Designing an antibody Fv against an NrtR winged helix domain

The target is the NrtR DNA-binding winged helix domain-containing protein from Iodobacter.

Target sequence: MMPIFCLPERFTIAQLKSVTEAIIEKPVQRKSLMHRIEVSSIFNISDEKISSGGRLAQLYSLKPGADLMNFERNLSS

Starting Fv, numbered sequentially along each chain: VH: QVQLQQSGPELVKPGASVKISCKASGYDFTDYSLSWVKQRPGEGPEWIGRIYPEDGLTSSTGKFKDKATLTADKSSNTAYIHLSSLTSEDSAVYFCARDIFLGGSDYWGQGTTLTVSS VL: DIQMTQSPASLSASVGEAVTITCRLSENAGNYLAWYQQKQGKSPQLLVYRASNLAEGVPSRFSGSGSGTQFSLKINSLQPEDFGTYYCQHINLGSATFGGGTKLEIK

This is the structural model for those sequences.
Amino acid sequence: MMPIFCLPERFTIAQLKSVTEAIIEKPVQRKSLMHRIEVSSIFNISDEKISSGGRLAQLYSLKPGADLMNFERNLSS
Amino acid sequence: QVQLQQSGPELVKPGASVKISCKASGYDFTDYSLSWVKQRPGEGPEWIGRIYPEDGLTSSTGKFKDKATLTADKSSNTAYIHLSSLTSEDSAVYFCARDIFLGGSDYWGQGTTLTVSS
Amino acid sequence: DIQMTQSPASLSASVGEAVTITCRLSENAGNYLAWYQQKQGKSPQLLVYRASNLAEGVPSRFSGSGSGTQFSLKINSLQPEDFGTYYCQHINLGSATFGGGTKLEIK
Repeated sequence: MMPIFCLPERFTIAQLKSVTEAIIEKPVQRKSLMHRIEVSSIFNISDEKISSGGRLAQLYSLKPGADLMNFERNLSS
Repeated sequence: QVQLQQSGPELVKPGASVKISCKASGYDFTDYSLSWVKQRPGEGPEWIGRIYPEDGLTSSTGKFKDKATLTADKSSNTAYIHLSSLTSEDSAVYFCARDIFLGGSDYWGQGTTLTVSS
Repeated sequence: DIQMTQSPASLSASVGEAVTITCRLSENAGNYLAWYQQKQGKSPQLLVYRASNLAEGVPSRFSGSGSGTQFSLKINSLQPEDFGTYYCQHINLGSATFGGGTKLEIK
């Protein structure tokens, strides 16, 4: 049984990257993921940031009804 | 140095289609999203949509969903906007622009004037 | 649908004066707002991104401020080359919206 990586309600790019890599079992470039998020309509920008490694990281969330699996499938090229 | 070079002006009849090109140079074309912007004479700019050239993922406003199709050709470093079913309301200058992630557009093409004339 | 209101719609000021242009939004935009200058017949040029960061090559007499629903662009010690039209832009995931513009005339 494969462990399921849970994406928290609000997440950083790094957290989304880790979950996505676990799901598609391939490396994902952070820059590519960032641009896909920017273009995609399934995410919201949270008004909160979190301290990570001494720097503030932007938090994001999924819109209701979002199809994250379809988004991640498209990252596999 | 970053440049976005657009195709030349277009004069077309109502009901026709047109494809405007935007050739990027001076940076890695697949590292940035590109926006397309419409500006009618005497009016402010209006955002049409955005494309990520690496994989062709796009988004656009609902107003332009059935009017404009955005594509990119990685081998030629060129983005395109295809405008269909043209009317006089589509007469405008169209710009392509390179996007900073969540930060607006730092480099712009020179604009392409489209005139739809009966 | 985010509503954006720039004010004033037009503005006249003398060289050397300070001017402030505002952009108000119907929804919280965080700091995801950009400012542009556009000369007649030319492409817009980015002045400020993420509310307060000066774009490369932009003179320090320009500054941006604000967050949430109200943002300002200030020009200190206005120069003759500063005339033109100024636009704010809200940037979101999958969308972006320009303000209605502020025409700045010098003299």

Every structure and effect described here is a computed prediction, unconfirmed by experiment.

What does VH Asp31→Tyr/Tyr32→Ser/Asp55→Gln do to the starting design? It is predicted to destabilize the complex severely. In the starting design, VH Asp31 in CDR-H1 forms a salt bridge with target Lys31, and VH Asp55 in CDR-H2 forms one with target Arg36, while VH Tyr32 only grazes target His35. The mutant has no reliable pose. Removing both acids facing this basic stretch of helix is a plausible cause, though the three mutations cannot be separated.

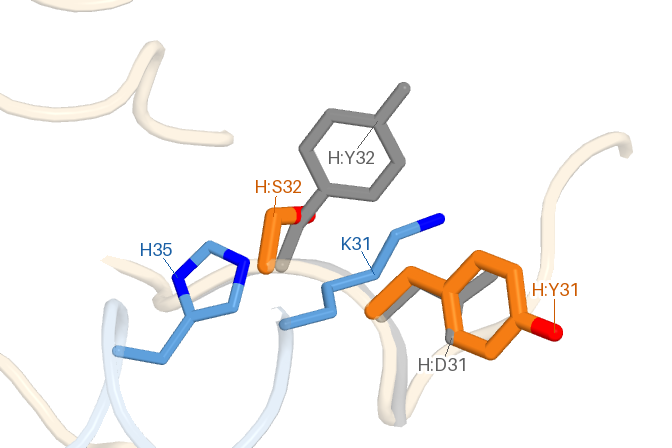
VH Asp31→Tyr/Tyr32→Ser overlaid on the earlier pose near target Lys31 and His35, with old side chains gray, new ones orange and target residues blue. The close-ups each come from a single predicted structure, whose polar contacts are dashed; the text goes by what most predictions agree on, which may be fewer bonds.

How does VH Ser33→Tyr/VL Gly94→His compare with the start? It ranks far worse. VH Ser33 lies at the edge of target His35, Glu38 and Val39, and VL Gly94 in CDR-L3 makes a backbone-to-backbone hydrogen bond with target Glu38. No convincing arrangement emerges for the mutant, perhaps because rings cannot fit where these small residues approach the helix.

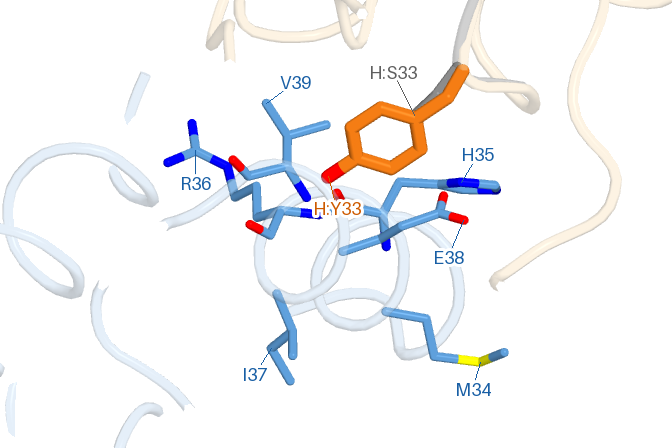
VH Ser33→Tyr overlaid on the earlier pose beside target Met34 through Val39.

What follows from VH Tyr52→Leu/VL Asn31→Ser? The design ranks about level with the start, which is kept. VH Tyr52 rests on target Ser32, His35 and Arg36, and leucine still covers the latter two. VL residue 31 remains at the fringe of target Lys49. Elsewhere, VH Leu57 reaches target Ser40, VH Asp99 comes near the like-charged target Glu38, and VH Asp31 loses its salt bridge. An aliphatic side chain seems able to stand in for the ring here, and that salt bridge looks dispensable.

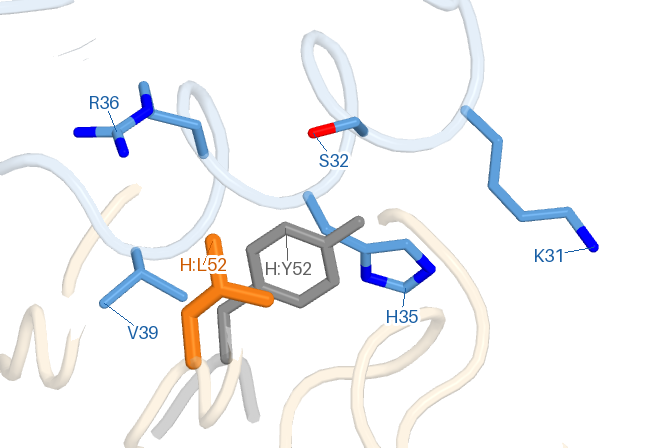
VH Tyr52→Leu with target Lys31, Ser32, His35, Arg36 and Val39.

Where does VH Asp31→Thr/Tyr32→Glu leave the complex? Strong destabilization is predicted. VH Asp31 had packed against target Lys31, paired with its charge and made a backbone hydrogen bond to target His35, next to the lightly engaged VH Tyr32. The mutant cannot be placed with confidence. Moving the acid one position along does not appear to make up for changing both side chains.

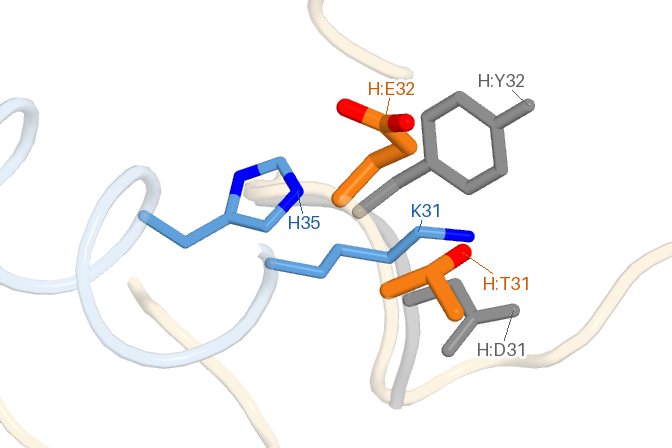
VH Asp31→Thr/Tyr32→Glu overlaid on the earlier pose near target Lys31 and His35.

What is the effect of VH Gly56→Ser/Ile100→Lys/VL Asn31→Ser? The ranking is essentially unchanged, and the start is retained. VH residue 56 stays clear of the target, VH Lys100 skims target Glu38 just as isoleucine did, and VL Ser31 loses a faint contact with target Lys49. VH Ser33 gains a hydrogen bond to target His35. The new lysine forms no salt bridge, a reminder that an opposite charge nearby does not guarantee pairing.

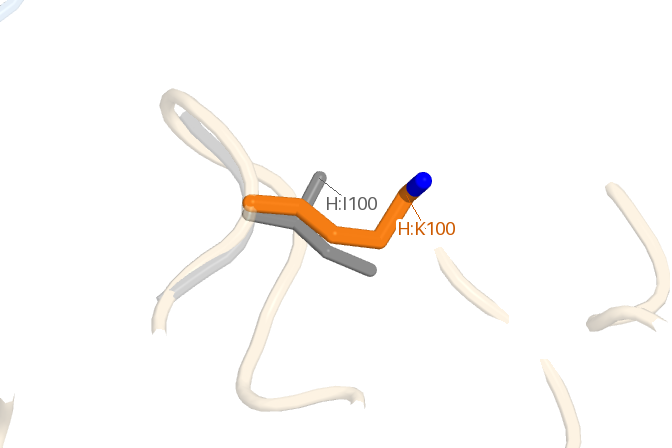
VH Ile100→Lys, with no target residue close enough to be drawn.

How does VL Tyr32→His/Gly94→Ser fare? It ranks far worse than the start. VL Tyr32 in CDR-L1 lies on target Ile45 and hydrogen bonds to target Gln58, both on strands, while VL Gly94 holds the backbone of target Glu38. The mutant has no dependable pose. Histidine may be too short to do the tyrosine's work, or position 94 may need glycine's small size and backbone freedom.

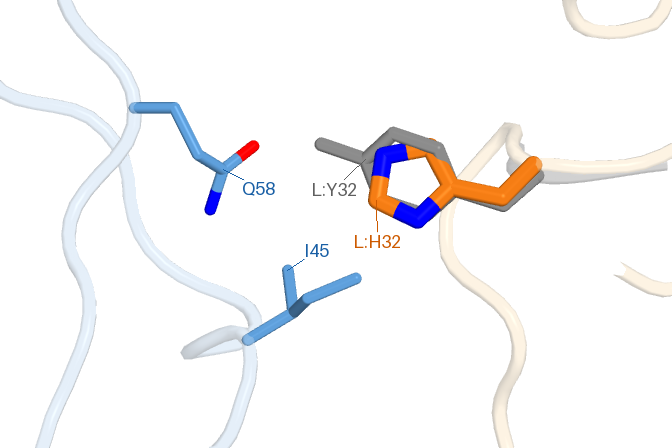
VL Tyr32→His overlaid on the earlier pose near target Ile45 and Gln58.

What happens with VH Asp31→Asn/Asp55→Lys/VL Leu93→Tyr? The complex is predicted to be much less stable. VL Leu93 nestles among target Ile37, Glu38, Phe43, Asn44, Ile45 and Tyr60, a largely hydrophobic site between helix and strands. Tyrosine may overfill it. The design also removes both acids that paired with the helix and puts a positive charge where VH Asp55 met target Arg36. With no trustworthy pose, the cause stays open.

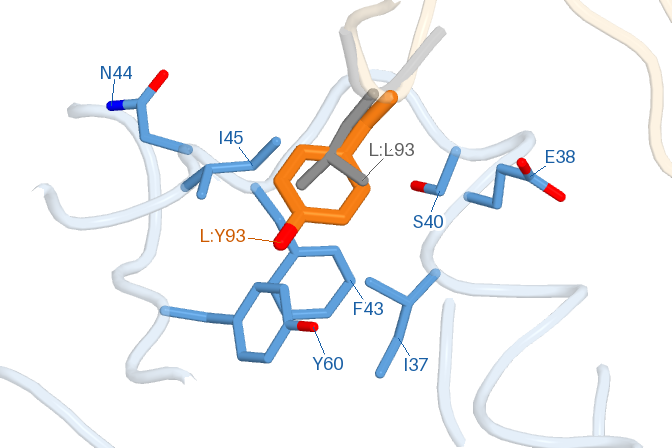
VL Leu93→Tyr overlaid on the earlier pose among target Ile37, Glu38, Ser40, Phe43, Asn44, Ile45 and Tyr60.

How does VH Asp99→Asn/VL Asn31→Glu compare? It ranks better and becomes the best design so far, so both mutations carry forward. VL Asn31 only brushed target Lys49, whereas the longer, negative glutamate forms a salt bridge with it. VH Leu57 also picks up target Ser40. VH residue 99 in CDR-H3 makes no lasting contact in either form, but neutralizing it could ease repulsion from target Glu38. Either mutation, or both, may account for the gain.

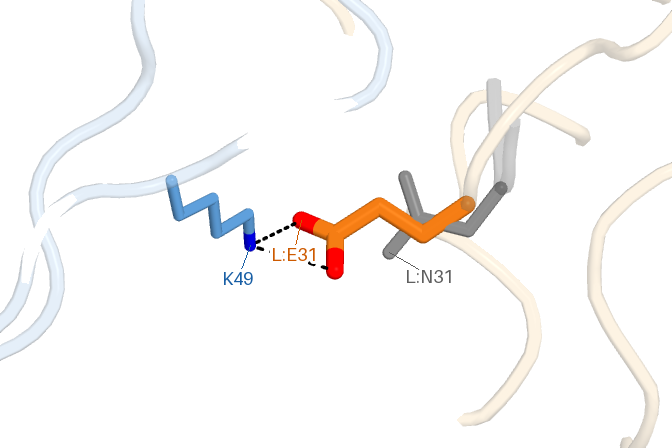
VL Asn31→Glu with target Lys49.

What does VH Phe101→Trp/Leu102→His do on this new background? It is predicted to destabilize the complex greatly. In CDR-H3, tryptophan keeps phenylalanine's packing on target Met34 and Glu38. Histidine still touches target Ile45 and adds a hydrogen bond to target Tyr60, but the backbone hydrogen bond from VH Leu102 to target Glu38 disappears. The Fv shifts: VH Arg50 and Tyr52 gain interactions with target Glu38, while VH Ser33 loses its bond to that residue and VH Asp31 loses packing on target Lys31. The larger rings probably disturb the fit by more than the new contacts repay.

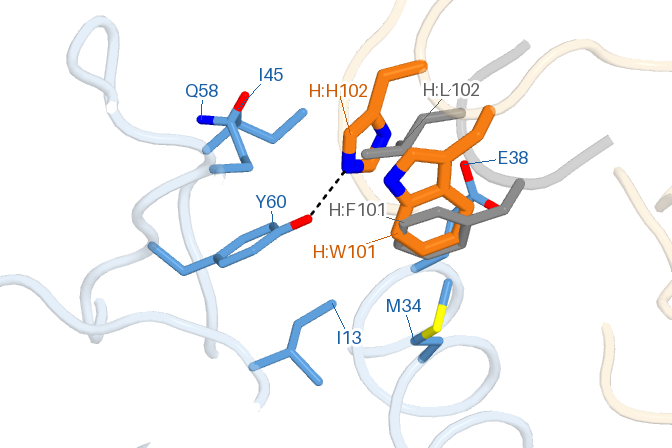
VH Phe101→Trp/Leu102→His with target Ile13, Met34, Glu38, Ile45, Gln58 and Tyr60.

What comes of VL Gly30→Leu/Ser95→Thr? The pair is predicted to stabilize the complex and is kept in the best design so far. VL Gly30 had no steady contact, but leucine reaches target Ile45 and Asp47, extending the cover that VL Tyr32 and Leu93 give to that isoleucine. VL residue 95 remains away from the target. The added packing is the likelier explanation, although leucine is not tested alone.

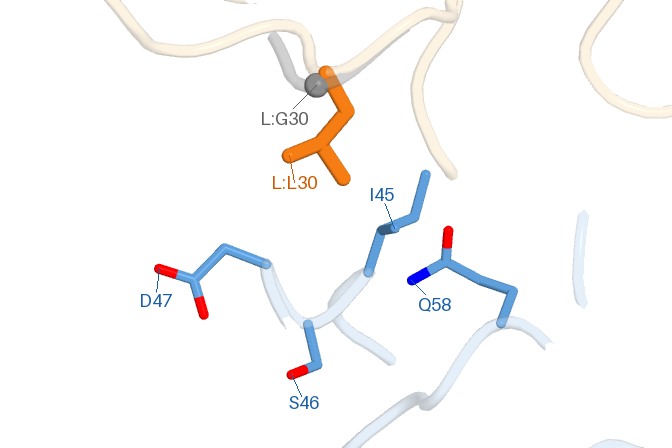
VL Gly30→Leu with target Ile45, Ser46, Asp47 and Gln58.

How does VL Leu30→Gly/Glu31→His rank? It ranks worse than the best design so far. Glycine gives up the packing on target Ile45 and Asp47, and histidine gives up the salt bridge with target Lys49. A new hydrogen bond from VL Asn28 to target Asp47 apparently falls short of replacing them. This supports the joint value of the two CDR-L1 contacts without dividing the credit.

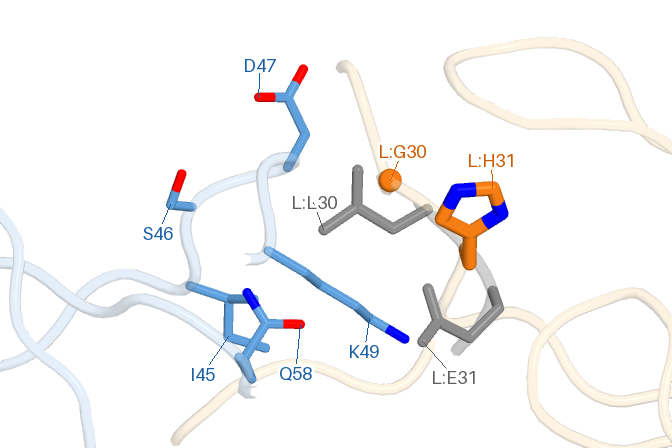
VL Leu30→Gly/Glu31→His with target Ile45, Ser46, Asp47, Lys49 and Gln58.

What is expected of VH Asp31→Asn/Ser59→Gly/Leu102→Pro? A large destabilization of the complex is predicted. VH Asp31 had paired with target Lys31, VH Ser59 had bonded to the backbone of target Val39, and VH Leu102 had a backbone bond to target Glu38 along with packing on target Ile45. Asparagine lacks the charge, glycine lacks the hydroxyl, and proline has no backbone NH and restricts the loop. Any of these could contribute to the absence of a credible pose.

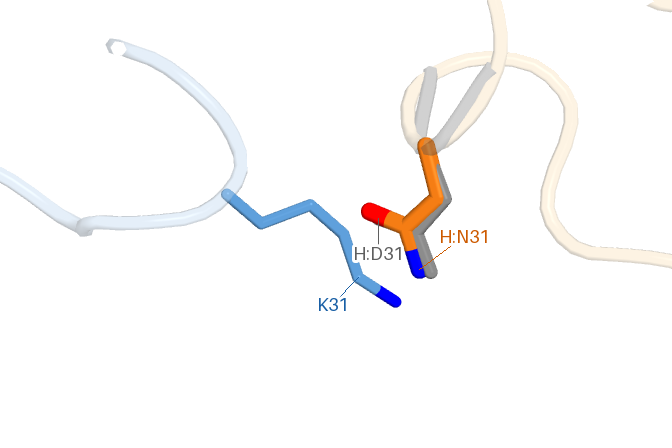
VH Asp31→Asn overlaid on the earlier pose near target Lys31.

Where does VH Asp55→Asn/Thr58→Lys/VL Leu93→Ile fall? It ranks worse than the best design so far. VH Asn55 still packs on target Arg36 but cannot form the salt bridge, which neighboring VH Glu54 takes over. VL Ile93 keeps most of leucine's surroundings but loses target Glu38. VH residue 58 stays marginal to target Val39, yet VH Ser59 lets go of that valine and VH Leu57 loses target Ser40. Although VH Tyr52 now reaches the valine, these scattered losses seem to outweigh the gains.

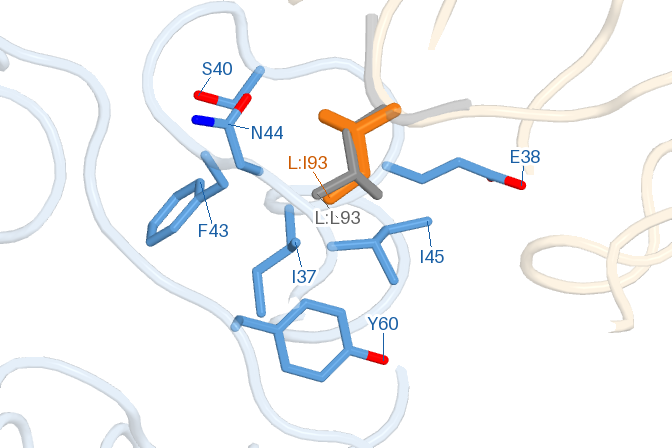
VL Leu93→Ile among target Ile37, Glu38, Ser40, Phe43, Asn44, Ile45 and Tyr60.

What does VH Asp31→Leu/Tyr52→Asn/Asp55→Tyr bring? It ranks far worse. The acids facing target Lys31 and Arg36 become uncharged, and the ring lying across target Ser32, His35 and Arg36 becomes a small amide. No pose is well supported, plausibly because charge pairing and packing along the helix are removed together.

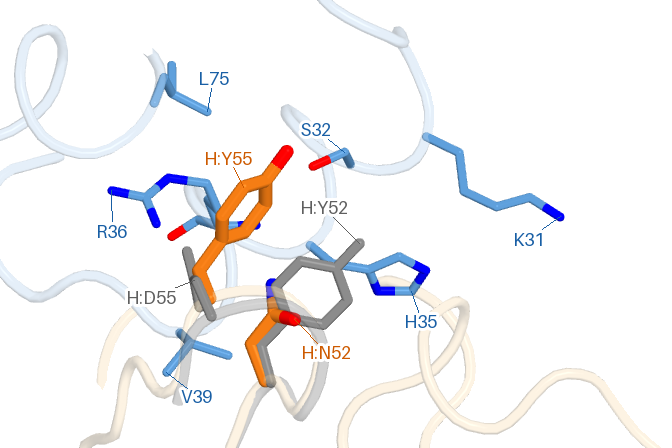
VH Tyr52→Asn/Asp55→Tyr overlaid on the earlier pose near target Lys31, Ser32, His35, Arg36, Val39 and Leu75.

How does the complex respond to VH Tyr52→Asn/Phe101→Asn? It is predicted to be sharply destabilized. VH Tyr52 had covered target His35 and Arg36, and VH Phe101 had covered target Met34 and Glu38. The mutant's placement is uncertain, even with the acids intact. Since leucine was tolerated at VH position 52, lost nonpolar bulk at one or both sites is a reasonable explanation.

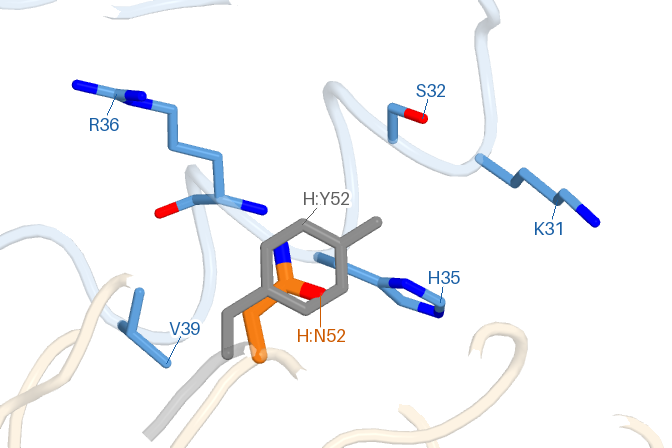
VH Tyr52→Asn with target Lys31, Ser32, His35, Arg36 and Val39.

What is the result of VH Tyr32→Phe/Ser33→Arg/VL Gly94→Lys? This design ranks far worse and yields no reliable pose. VH Tyr32 was only lightly engaged with target His35, but VH Ser33 and VL Gly94 both hydrogen bonded to target Glu38. Positive residues might seem to suit that glutamate, yet such long side chains probably lack room. Every design that replaces VL Gly94 ranks far worse, though always with other mutations present.

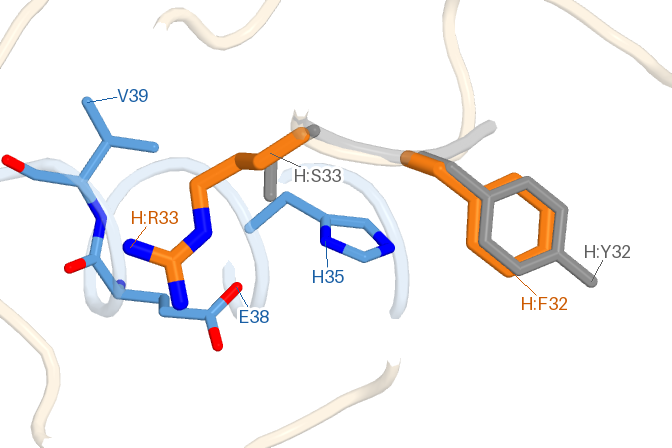
VH Ser33→Arg/Tyr32→Phe overlaid on the earlier pose near target His35, Glu38 and Val39.

How does VH Tyr52→Phe/Ser59→Asn/VL Ile91→Val perform? It ranks better, and all three mutations pass into the best design so far. Phenylalanine keeps the packing on target Ser32, His35 and Arg36, suggesting the hydroxyl is unnecessary. Asparagine preserves serine's hold on target Val39, and VL residue 91 stays peripheral to target Glu38. The differences lie elsewhere: VH Tyr32 packs on target His35 and VH Ser33 hydrogen bonds to it, while VH Asp31 loses its salt bridge and backbone bond and VH Asp55 loses packing on target Arg36. A better seat around the histidine may explain the gain, but the contacts do not single out a mutation.

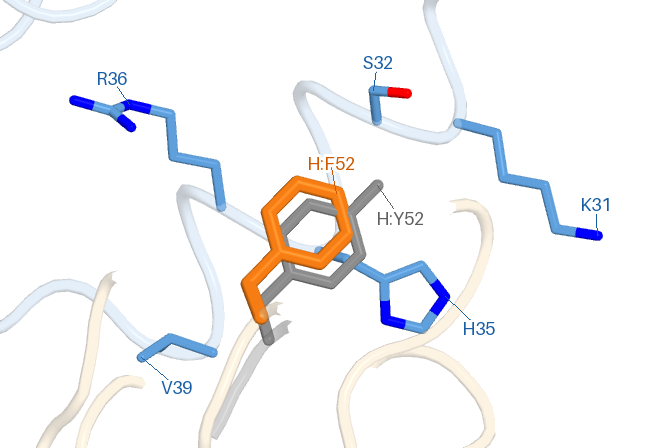
VH Tyr52→Phe with target Lys31, Ser32, His35, Arg36 and Val39.

What does VH Asn99→Lys/Phe101→Arg do? It is predicted to destabilize the complex heavily and is not kept. VH Asn99 lay just within reach of target His35 and Glu38, while VH Phe101 packed on target Met34, Glu38 and Tyr60. The mutant finds no convincing pose. Flexible, charged side chains may suit this close-fitting, partly hydrophobic spot poorly despite the nearby glutamate.

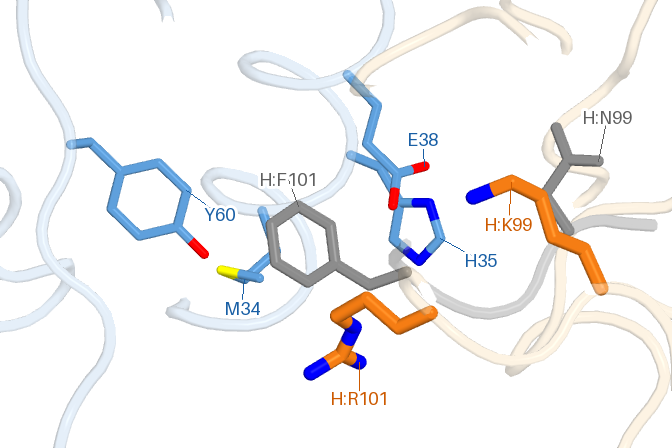
VH Phe101→Arg/Asn99→Lys with target Met34, His35, Glu38 and Tyr60.

The best design overall carries VH Tyr52→Phe/Ser59→Asn/Asp99→Asn and VL Gly30→Leu/Asn31→Glu/Ile91→Val/Ser95→Thr. It ranks far better than the start, and its predicted interface is moderately confident.

Final Fv: VH: QVQLQQSGPELVKPGASVKISCKASGYDFTDYSLSWVKQRPGEGPEWIGRIFPEDGLTNSTGKFKDKATLTADKSSNTAYIHLSSLTSEDSAVYFCARNIFLGGSDYWGQGTTLTVSS VL: DIQMTQSPASLSASVGEAVTITCRLSENALEYLAWYQQKQGKSPQLLVYRASNLAEGVPSRFSGSGSGTQFSLKINSLQPEDFGTYYCQHVNLGTATFGGGTKLEIK

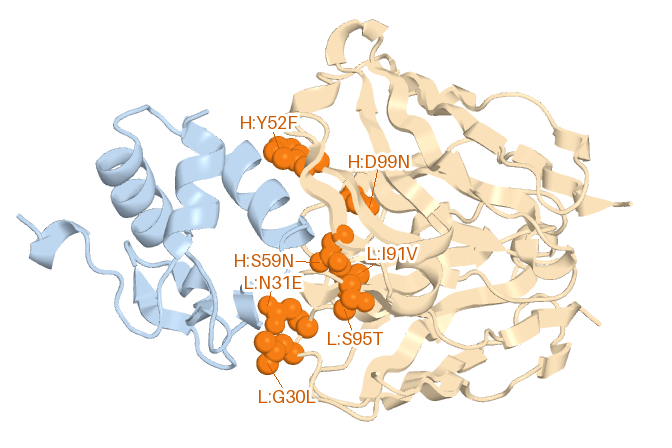
The whole final complex, with the target pale blue, the binder pale orange and side chains that differ from the start as orange spheres.

The predictions favor a binder that grips the target's helix from Lys31 to Val39 and the neighboring strands together. Target Glu38 is central, held by VH Ser33 and Arg50 and by the backbones of VH Leu102 and VL Gly94. Nonpolar side chains suit the surrounding surface: phenylalanine at VH 52 over target His35 and Arg36, phenylalanine at VH 101 against target Met34 and Tyr60, leucine at VL 93 between helix and strands, and VL Leu30, VL Tyr32 and VH Leu102 around target Ile45. At the edges, the favored design places acids at VL 31 and VH 55 for target Lys49 and Arg36, and a small hydrogen-bonding residue at VH 59 for the backbone of target Val39.

With the caution that these mutations all come in combination, the predictions argue against enlarging VH Ser33 or VL Gly94, putting small polar residues at VH 52, and adding bulk or charge at VH 101 and 102. They also favor keeping VH Asp31, although its salt bridge can lapse. The better-ranked designs preserve the close fit around target Glu38 and add contacts around it.